The starting design was an antibody Fv modelled against an archaeal MoaD/ThiS family protein.

Target: MPLVHAKYTVFTLVMTGKYDETIQTEEKTIGGLLDELNKKYPGFKEVFIPPEYKIMNLRTMITVKRVGMPPFGVVDPNTEIKDGDVILFW

Starting design: VH: EVQLQQSGAELVRPGSSVKISCKGSGYTNTFYIINWVKQRPGQGLEWIGQILPKLGLTNYNGKFKGKATLTADKSSSTAYMQLSSLTSEDSAVYFCASYFLNFELDSTFWGQGTSVTVSS VL: DIVLTQSPASLTVSLGQRATISCRASESLDDLGFILLHWYQQKPGQPPKLLIYRVSNLDSGIPARFSGSGSRTDFTLTINPVEADDVATYYCQQLNKLPFTFGGGTKLEIK

This is the structural model for those sequences.
Amino acid sequence: MPLVHAKYTVFTLVMTGKYDETIQTEEKTIGGLLDELNKKYPGFKEVFIPPEYKIMNLRTMITVKRVGMPPFGVVDPNTEIKDGDVILFW
Amino acid sequence: EVQLQQSGAELVRPGSSVKISCKGSGYTNTFYIINWVKQRPGQGLEWIGQILPKLGLTNYNGKFKGKATLTADKSSSTAYMQLSSLTSEDSAVYFCASYFLNFELDSTFWGQGTSVTVSS
Amino acid sequence: DIVLTQSPASLTVSLGQRATISCRASESLDDLGFILLHWYQQKPGQPPKLLIYRVSNLDSGIPARFSGSGSRTDFTLTINPVEADDVATYYCQQLNKLPFTFGGGTKLEIK
């Protein structure tokens, strides 16, 4: 249901071949969205949650711009996503 | 510590091809991108393209499409750049440079450069 | 292609003076506060050496007399005070959009 706008940089740019992408998703969280993107682009999730780590890479950032809010960084994969979010994958 | 070791200088004839290697060591992370950069004598830096060796995915500067071909051997941590149909304009030093996923430390390491001289 | 215009093309300063090098991008490099603009030092016969990543962050081992600033399209590398070891050519590079272009370079010399 939510429609989100993904923006890609460096690693995610080389993986997707795109600067940005509009995604219609049923996922509720950043973690769920990463799983969905990983199916479409193999290795995508590993950029942010490497298999040998239990937490997100501190230097690899996801930034969300939500209507009516300043941009904010995401470090918890359980962070909720909402319709209209612009999400920058570093 | 990450180190990039490039293959030695090349003296080649016009119309031929050359393949330059870039071997990495000291990696603690398998997610890295190898960039290739051209520098003609006394000139600035020119980005050629990049490869993500783990997945074999590439991006090229359109100026170098058809000139440069980037490949990698995942098992040996070695990236390659082949230059085809060489002319005197291809005479330059070519660098490889890594961009690593882990930004907590250094994000860019450079090879020592490989001099290619195209002479008739 | 994003064009990075460096100025000046060359400059000559005395030891102990401030050197200021400009890099201007043909479009904004700011993406939700994330700016991939790097500065490199290159001495003759050597590969480039990373000085500053993401506008203002000093790479490990780089002296504090180097600093970077800027936003959107206008970026500055400052060397204060200039020392003899700083004789080199300096380049900016953007990694916002393909191709990942470099500026034309700025050659620093000491009187």

Numbering is sequential along each chain. Binder residues carry a VH or VL label, and unlabelled residues are the target's. All structures and binding outcomes here were computed, not measured.

VH Phe31, Ile33, Leu52, Leu57, Tyr99 and Leu101 gathered around a hydrophobic patch formed by Val10, Phe11, Val14 and Met15. VL Leu32 and Phe34 lay on the neighbouring surface around Leu88, while VL Leu98 and Phe100 covered Leu13. Salt bridges joined VH Lys54 to Glu46 and VL Asp31 to Lys7.

## Mutant 1: VH I33V + VL F34W

VH Ile33 packed against Val10, Phe11 and Val14, and VL Phe34 against Thr9, Leu88 and Trp90. This mutant was predicted to perform worse than the parent sequence. The shorter valine kept only Phe11, while the tryptophan traded Thr9 and Trp90 for Met61 and a hydrogen bond to Thr63. Either substitution could have been responsible.

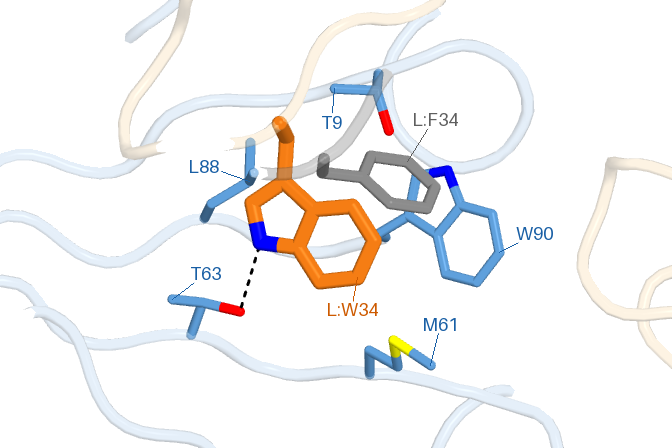
VL F34W (old side chain gray, new orange) with target Thr9, Met61, Thr63, Leu88 and Trp90 in blue. Here and below, any dashes link polar atoms that lie close in one sampled model; the discussion ignores those that don't recur across predictions.

## Mutant 2: VH T58D + VL R54K

VH Thr58 grazed Val14, and VL Arg54 sat near the like-charged Arg59. The pair seemed to hurt predicted binding. The aspartate made no lasting contact, and the lysine, still positive, only brushed Trp90. These contacts offered no clear explanation.

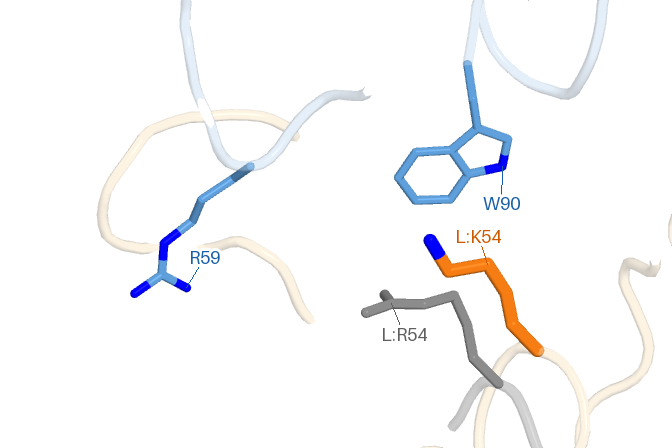
VL R54K with Arg59 and Trp90.

## Mutant 3: VL Y53G

Framework residue VL Tyr53 had no consistent contact with the target. The modelled mutant gripped about as firmly as the parent sequence. Glycine made no contact either, suggesting that the ring contributed little to the interface.

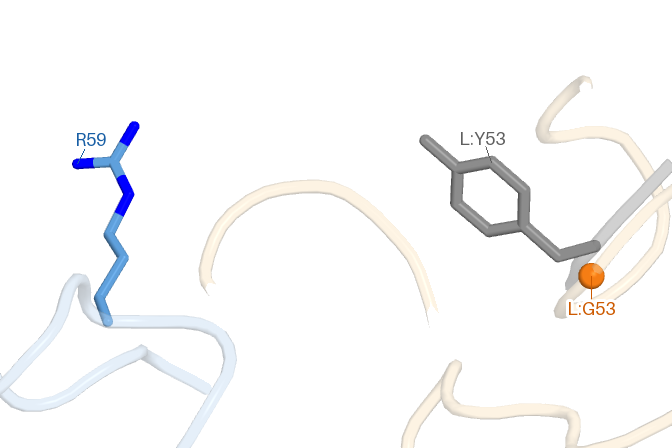
VL Y53G with Arg59.

## Mutant 4: VL F34Y

This substitution added a hydroxyl to the ring resting on Thr9, Leu88 and Trp90. Predicted binding was preserved. Tyrosine kept Trp90 and reached Met61 but left Thr9 and Leu88, apparently an even exchange.

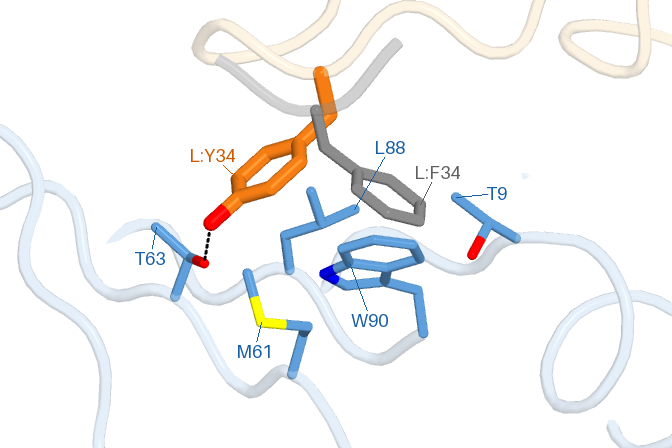
VL F34Y with Thr9, Met61, Leu88 and Trp90.

## Mutant 5: VH I33F

VH Ile33, against Val10, Phe11 and Val14, became aromatic. This weakened the predicted association. Phenylalanine touched the same three residues, but VL Leu32 lost Leu88. The larger, rigid ring may have shifted how the Fv sat.

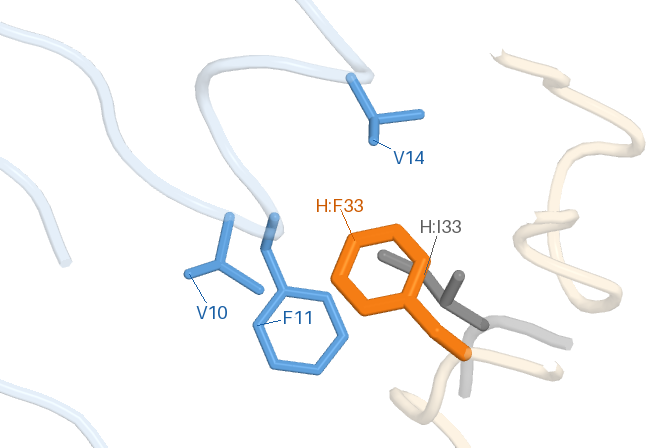
VH I33F with Val10, Phe11 and Val14.

## Mutant 6: VH L57F

VH Leu57 rested on the helical residues Val14 and Met15. The mutant performed worse than the parent sequence in the predictions. Phenylalanine retained both partners, and VH Gln50 gained Val14, so lost contacts were not the explanation. A flat ring may have fitted this helix less well.

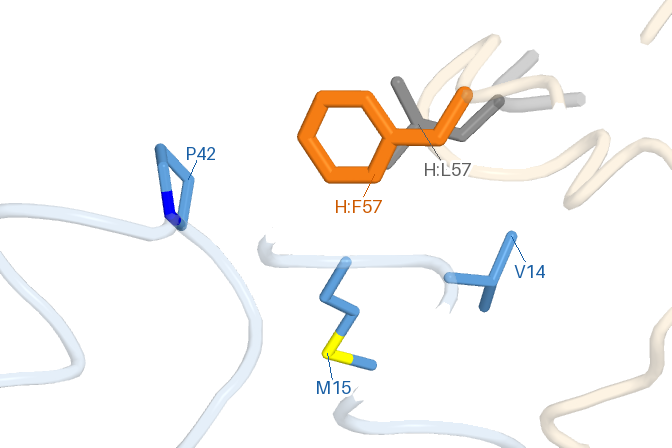
VH L57F with Val14, Met15 and Pro42.

## Mutant 7: VH Y99N + VL Y53F

VH Tyr99 packed against Val10 and Phe11, whereas VL Tyr53 had no regular partner. Together, the substitutions seemed not to matter for predicted binding. The asparagine only skimmed Phe11, and the phenylalanine made no stable contact. VL Leu36 picked up Val10, perhaps compensating.

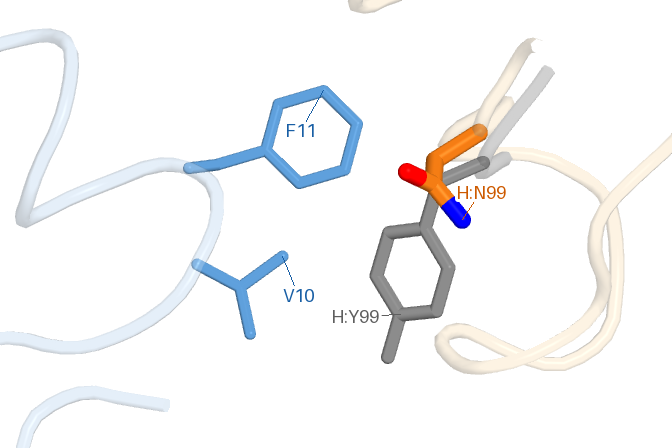
VH Y99N with Val10 and Phe11.

## Mutant 8: VH Y99W + VL L95W

VH Tyr99 lay against Val10 and Phe11, with VL Leu95 just reaching Val10. The double mutant was predicted to grip less firmly. VL Trp95 settled on Val10, but VH Trp99 lost steady contact and VH Ile33 lost Val10. Two large rings may have crowded this spot, despite a new salt bridge from VH Glu104 to Arg59.

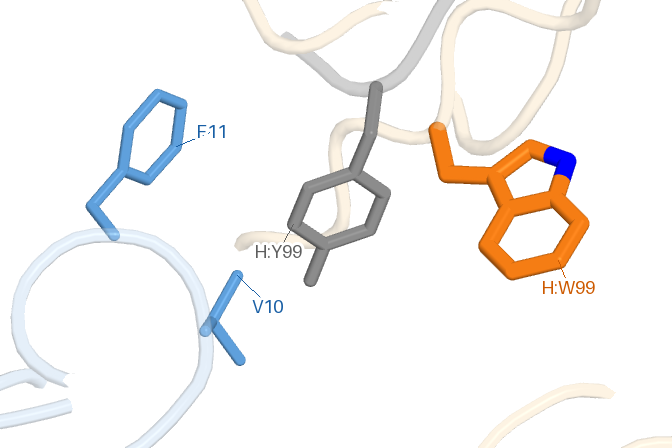
VH Y99W with Val10 and Phe11.

## Mutant 9: VH Y99F

Here the tyrosine beside Val10 and Phe11 lost only its hydroxyl. Predicted binding was impaired. The ring no longer held the target, VH Leu101 lost Phe11, and VL Phe100 lost Leu13, although the VH Glu104 bridge to Arg59 appeared again. Since the asparagine mutant had held level, a polar group here might help position the loop.

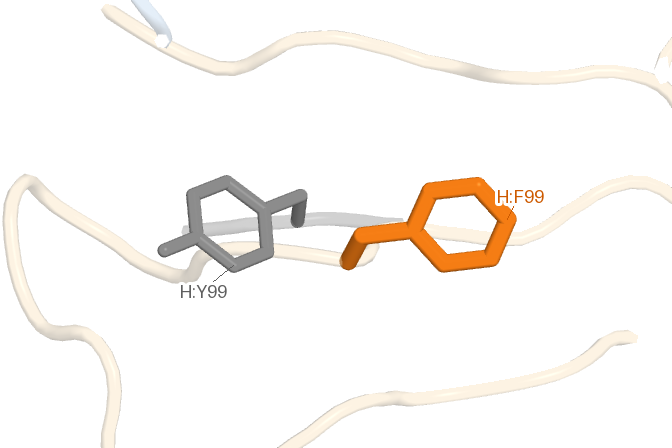
VH Y99F, with the old binder overlaid on the new pose and no target residue near enough to draw.

## Mutant 10: VH L57W + VL D31S

VH Leu57 covered Val14 and Met15, and VL Asp31 formed the salt bridge to Lys7. The pair weakened the computed association. Tryptophan kept both partners, serine replaced the bridge with a hydrogen bond, and VH Tyr99 lost Val10 and Phe11. The bulk would fit the L57F result, but the missing charge could also have mattered.

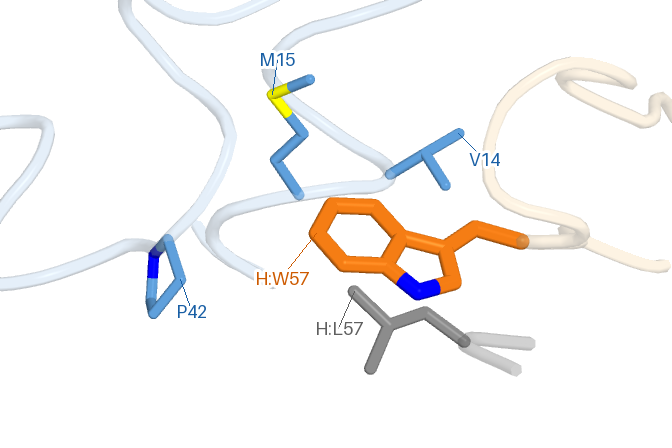
VH L57W with Val14, Met15 and Pro42.

## Mutant 11: VH I33L

The isoleucine touching Val10, Phe11 and Val14 was exchanged for its isomer. This mutant was predicted to outperform the parent sequence and replaced it. Leucine kept Val10 and Phe11 but released Val14. VL Leu95 gained packing on Val10, while VH Leu57 lost Met15. With size unchanged, moving the branch away from the backbone probably gave a better fit than isoleucine, valine or phenylalanine had.

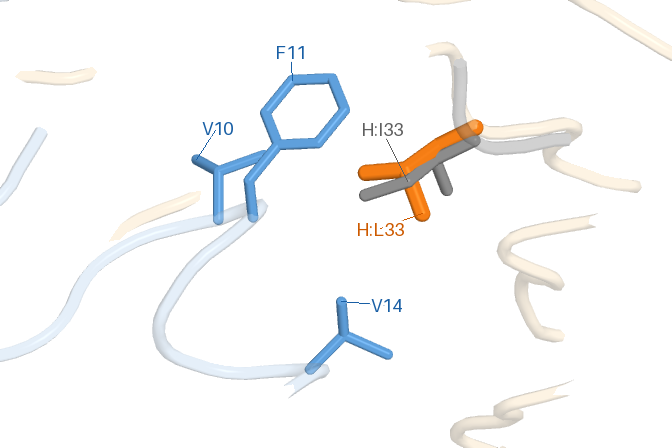
VH I33L with Val10, Phe11 and Val14.

## Mutant 12: VL F34I + VL N96L

VL Phe34 contacted Thr9, Leu88 and Trp90, and VL Asn96 brushed Tyr19. The pair seemed to help predicted binding, and both joined VH I33L in the parent sequence. Isoleucine kept Leu88 and Trp90, VL Asp31 gained Leu88, and the new leucine still only brushed Tyr19. A compact side chain may have let the VL Ile34 loop settle closer, but neither substitution was tested alone.

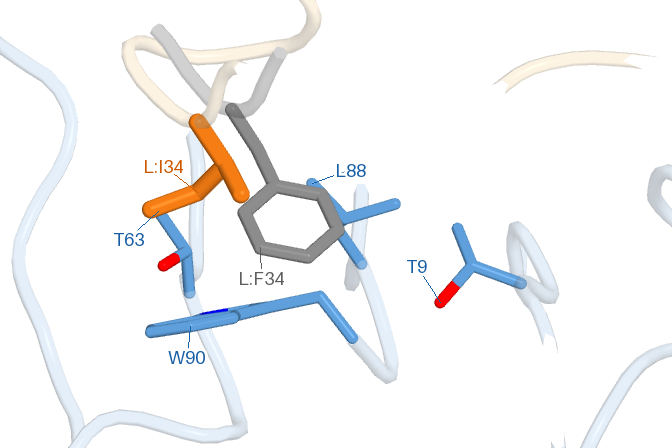
VL F34I with Thr9, Thr63, Leu88 and Trp90.

## Mutant 13: VH F103E + VL L95I

VH Phe103 leaned on Arg59, and VL Leu95 on Val10. The modelled grip was looser than that of the parent sequence. Both new side chains made only marginal contact with those partners. Glutamate formed no salt bridge despite the opposite charge, and either loss of packing could have been costly.

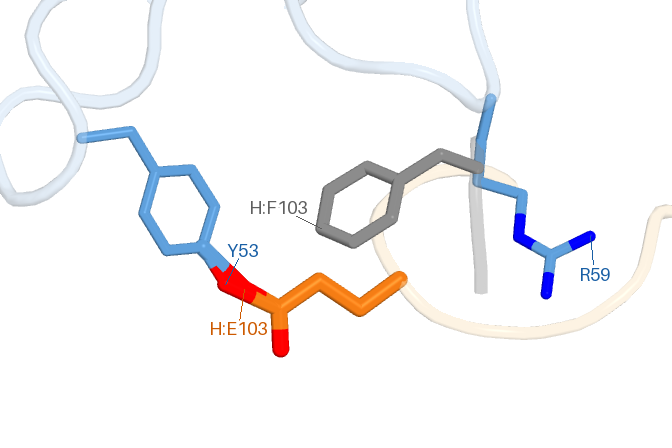
VH F103E with target Tyr53 and Arg59, the old binder overlaid on the new pose.

## Mutant 14: VH N102S

VH Asn102 made only glancing contact with Arg59. Predicted binding was maintained. Serine skimmed Asn57 and Arg59, and VH Phe103 gained Asn57. One small polar residue apparently served as well as another at this edge.

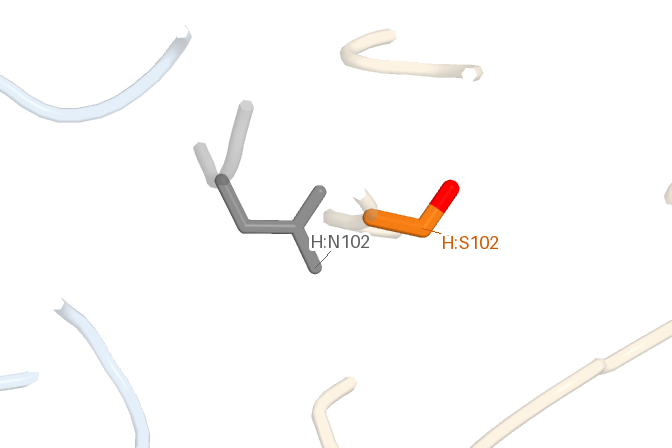
VH N102S, with the old binder overlaid on the new pose and no target residue within drawing range.

## Mutant 15: VH F103E + VL L36F

VH Phe103 packed against Arg59, and VL Leu36 against Thr9. The pair left the predicted association about the same. Glutamate grazed the target's Tyr53 and Arg59, while phenylalanine kept Thr9 and added Trp90. Either both substitutions were tolerated or their effects cancelled.

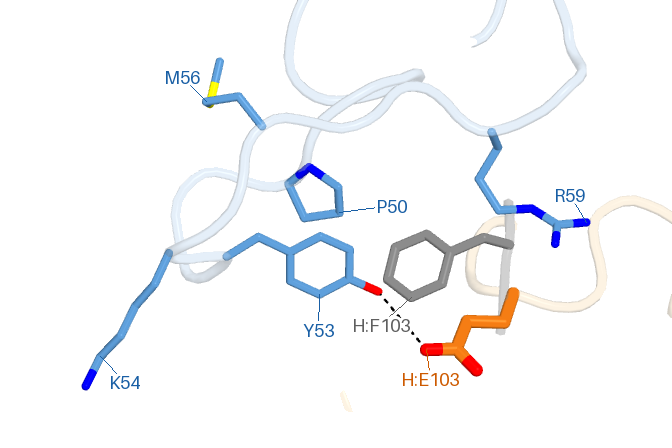
VH F103E with target Pro50, Tyr53, Lys54, Met56 and Arg59.

## Mutant 16: VH F103E + VL D31E

VH Phe103 rested on Arg59, while VL Asp31 bridged to Lys7 and touched Leu88. The mutant was predicted to perform on par with the parent sequence. VH Glu103 again made little contact, and VL Glu31 kept both the bridge and Leu88. Two level results with F103E pointed to VL L95I as the likelier liability in mutant 13.

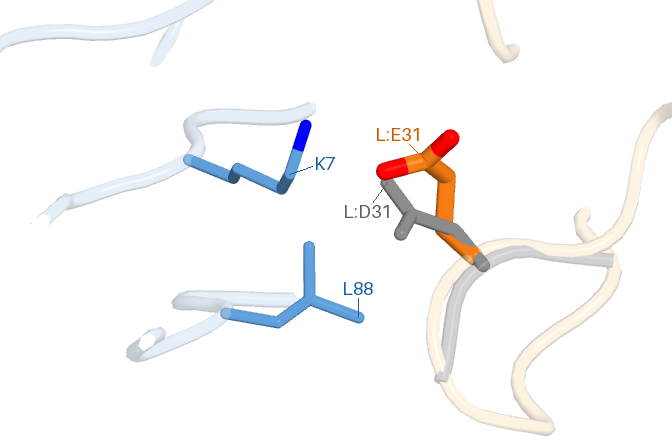
VL D31E with Lys7 and Leu88.

## Mutant 17: VH N102S + VL G33E

VH Asn102 skimmed Arg59, and VL Gly33 had no steady partner. The combination seemed to hurt predicted binding. Serine remained peripheral, glutamate just reached Pro71, and VL Leu95 lost Val10. N102S alone had been neutral, which implicated G33E, possibly because the loop needed glycine's backbone freedom.

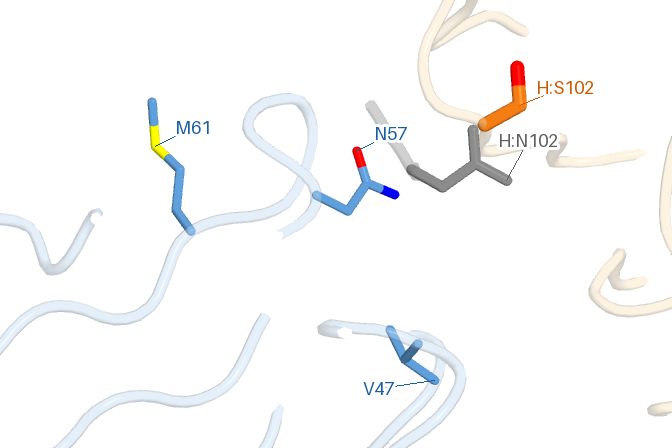
VH N102S with Val47, Asn57 and Met61.

## The final design and what the target wants

The best design was mutant 12, carrying VH I33L + VL F34I + VL N96L. It was predicted to bind far better than the start, with a confidently modelled interface.

Final design: VH: EVQLQQSGAELVRPGSSVKISCKGSGYTNTFYLINWVKQRPGQGLEWIGQILPKLGLTNYNGKFKGKATLTADKSSSTAYMQLSSLTSEDSAVYFCASYFLNFELDSTFWGQGTSVTVSS VL: DIVLTQSPASLTVSLGQRATISCRASESLDDLGIILLHWYQQKPGQPPKLLIYRVSNLDSGIPARFSGSGSRTDFTLTINPVEADDVATYYCQQLLKLPFTFGGGTKLEIK

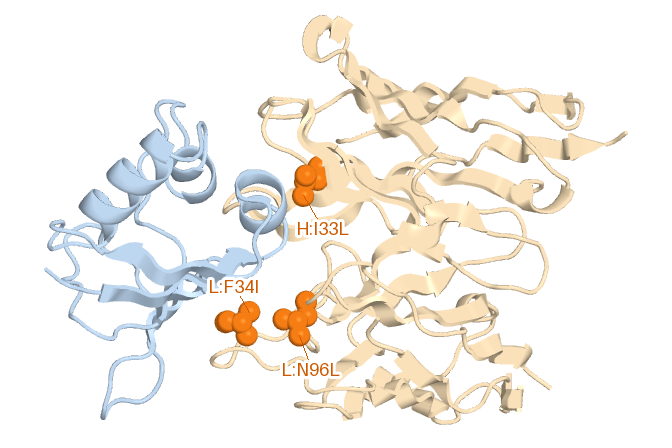
The final complex, with the target pale blue, the binder pale orange and the substituted side chains as orange spheres.

The predictions favored well-fitted hydrophobic side chains over added bulk. Around Val10, Phe11 and Val14, that meant leucine at VH 33, VH 57 and probably VL 95, with tyrosine retained at VH 99. Over Leu88 and Trp90, they favored isoleucine at VL 34, shown only together with leucine at VL 96. An acidic residue at VL 31, either aspartate or glutamate, suited Lys7.

VH Phe31, Leu52 and Leu101 on Phe11, VH Lys54 paired with Glu46, and VL Leu98 and Phe100 on Leu13 also carried the modelled interface, but were never varied. VL 53, VH 102 and probably VH 103 were forgiving. The predictions argued against aromatic rings at VH 33 and VH 57, phenylalanine at VH 99, paired tryptophans beside Val10 and, more tentatively, glutamate in place of VL Gly33.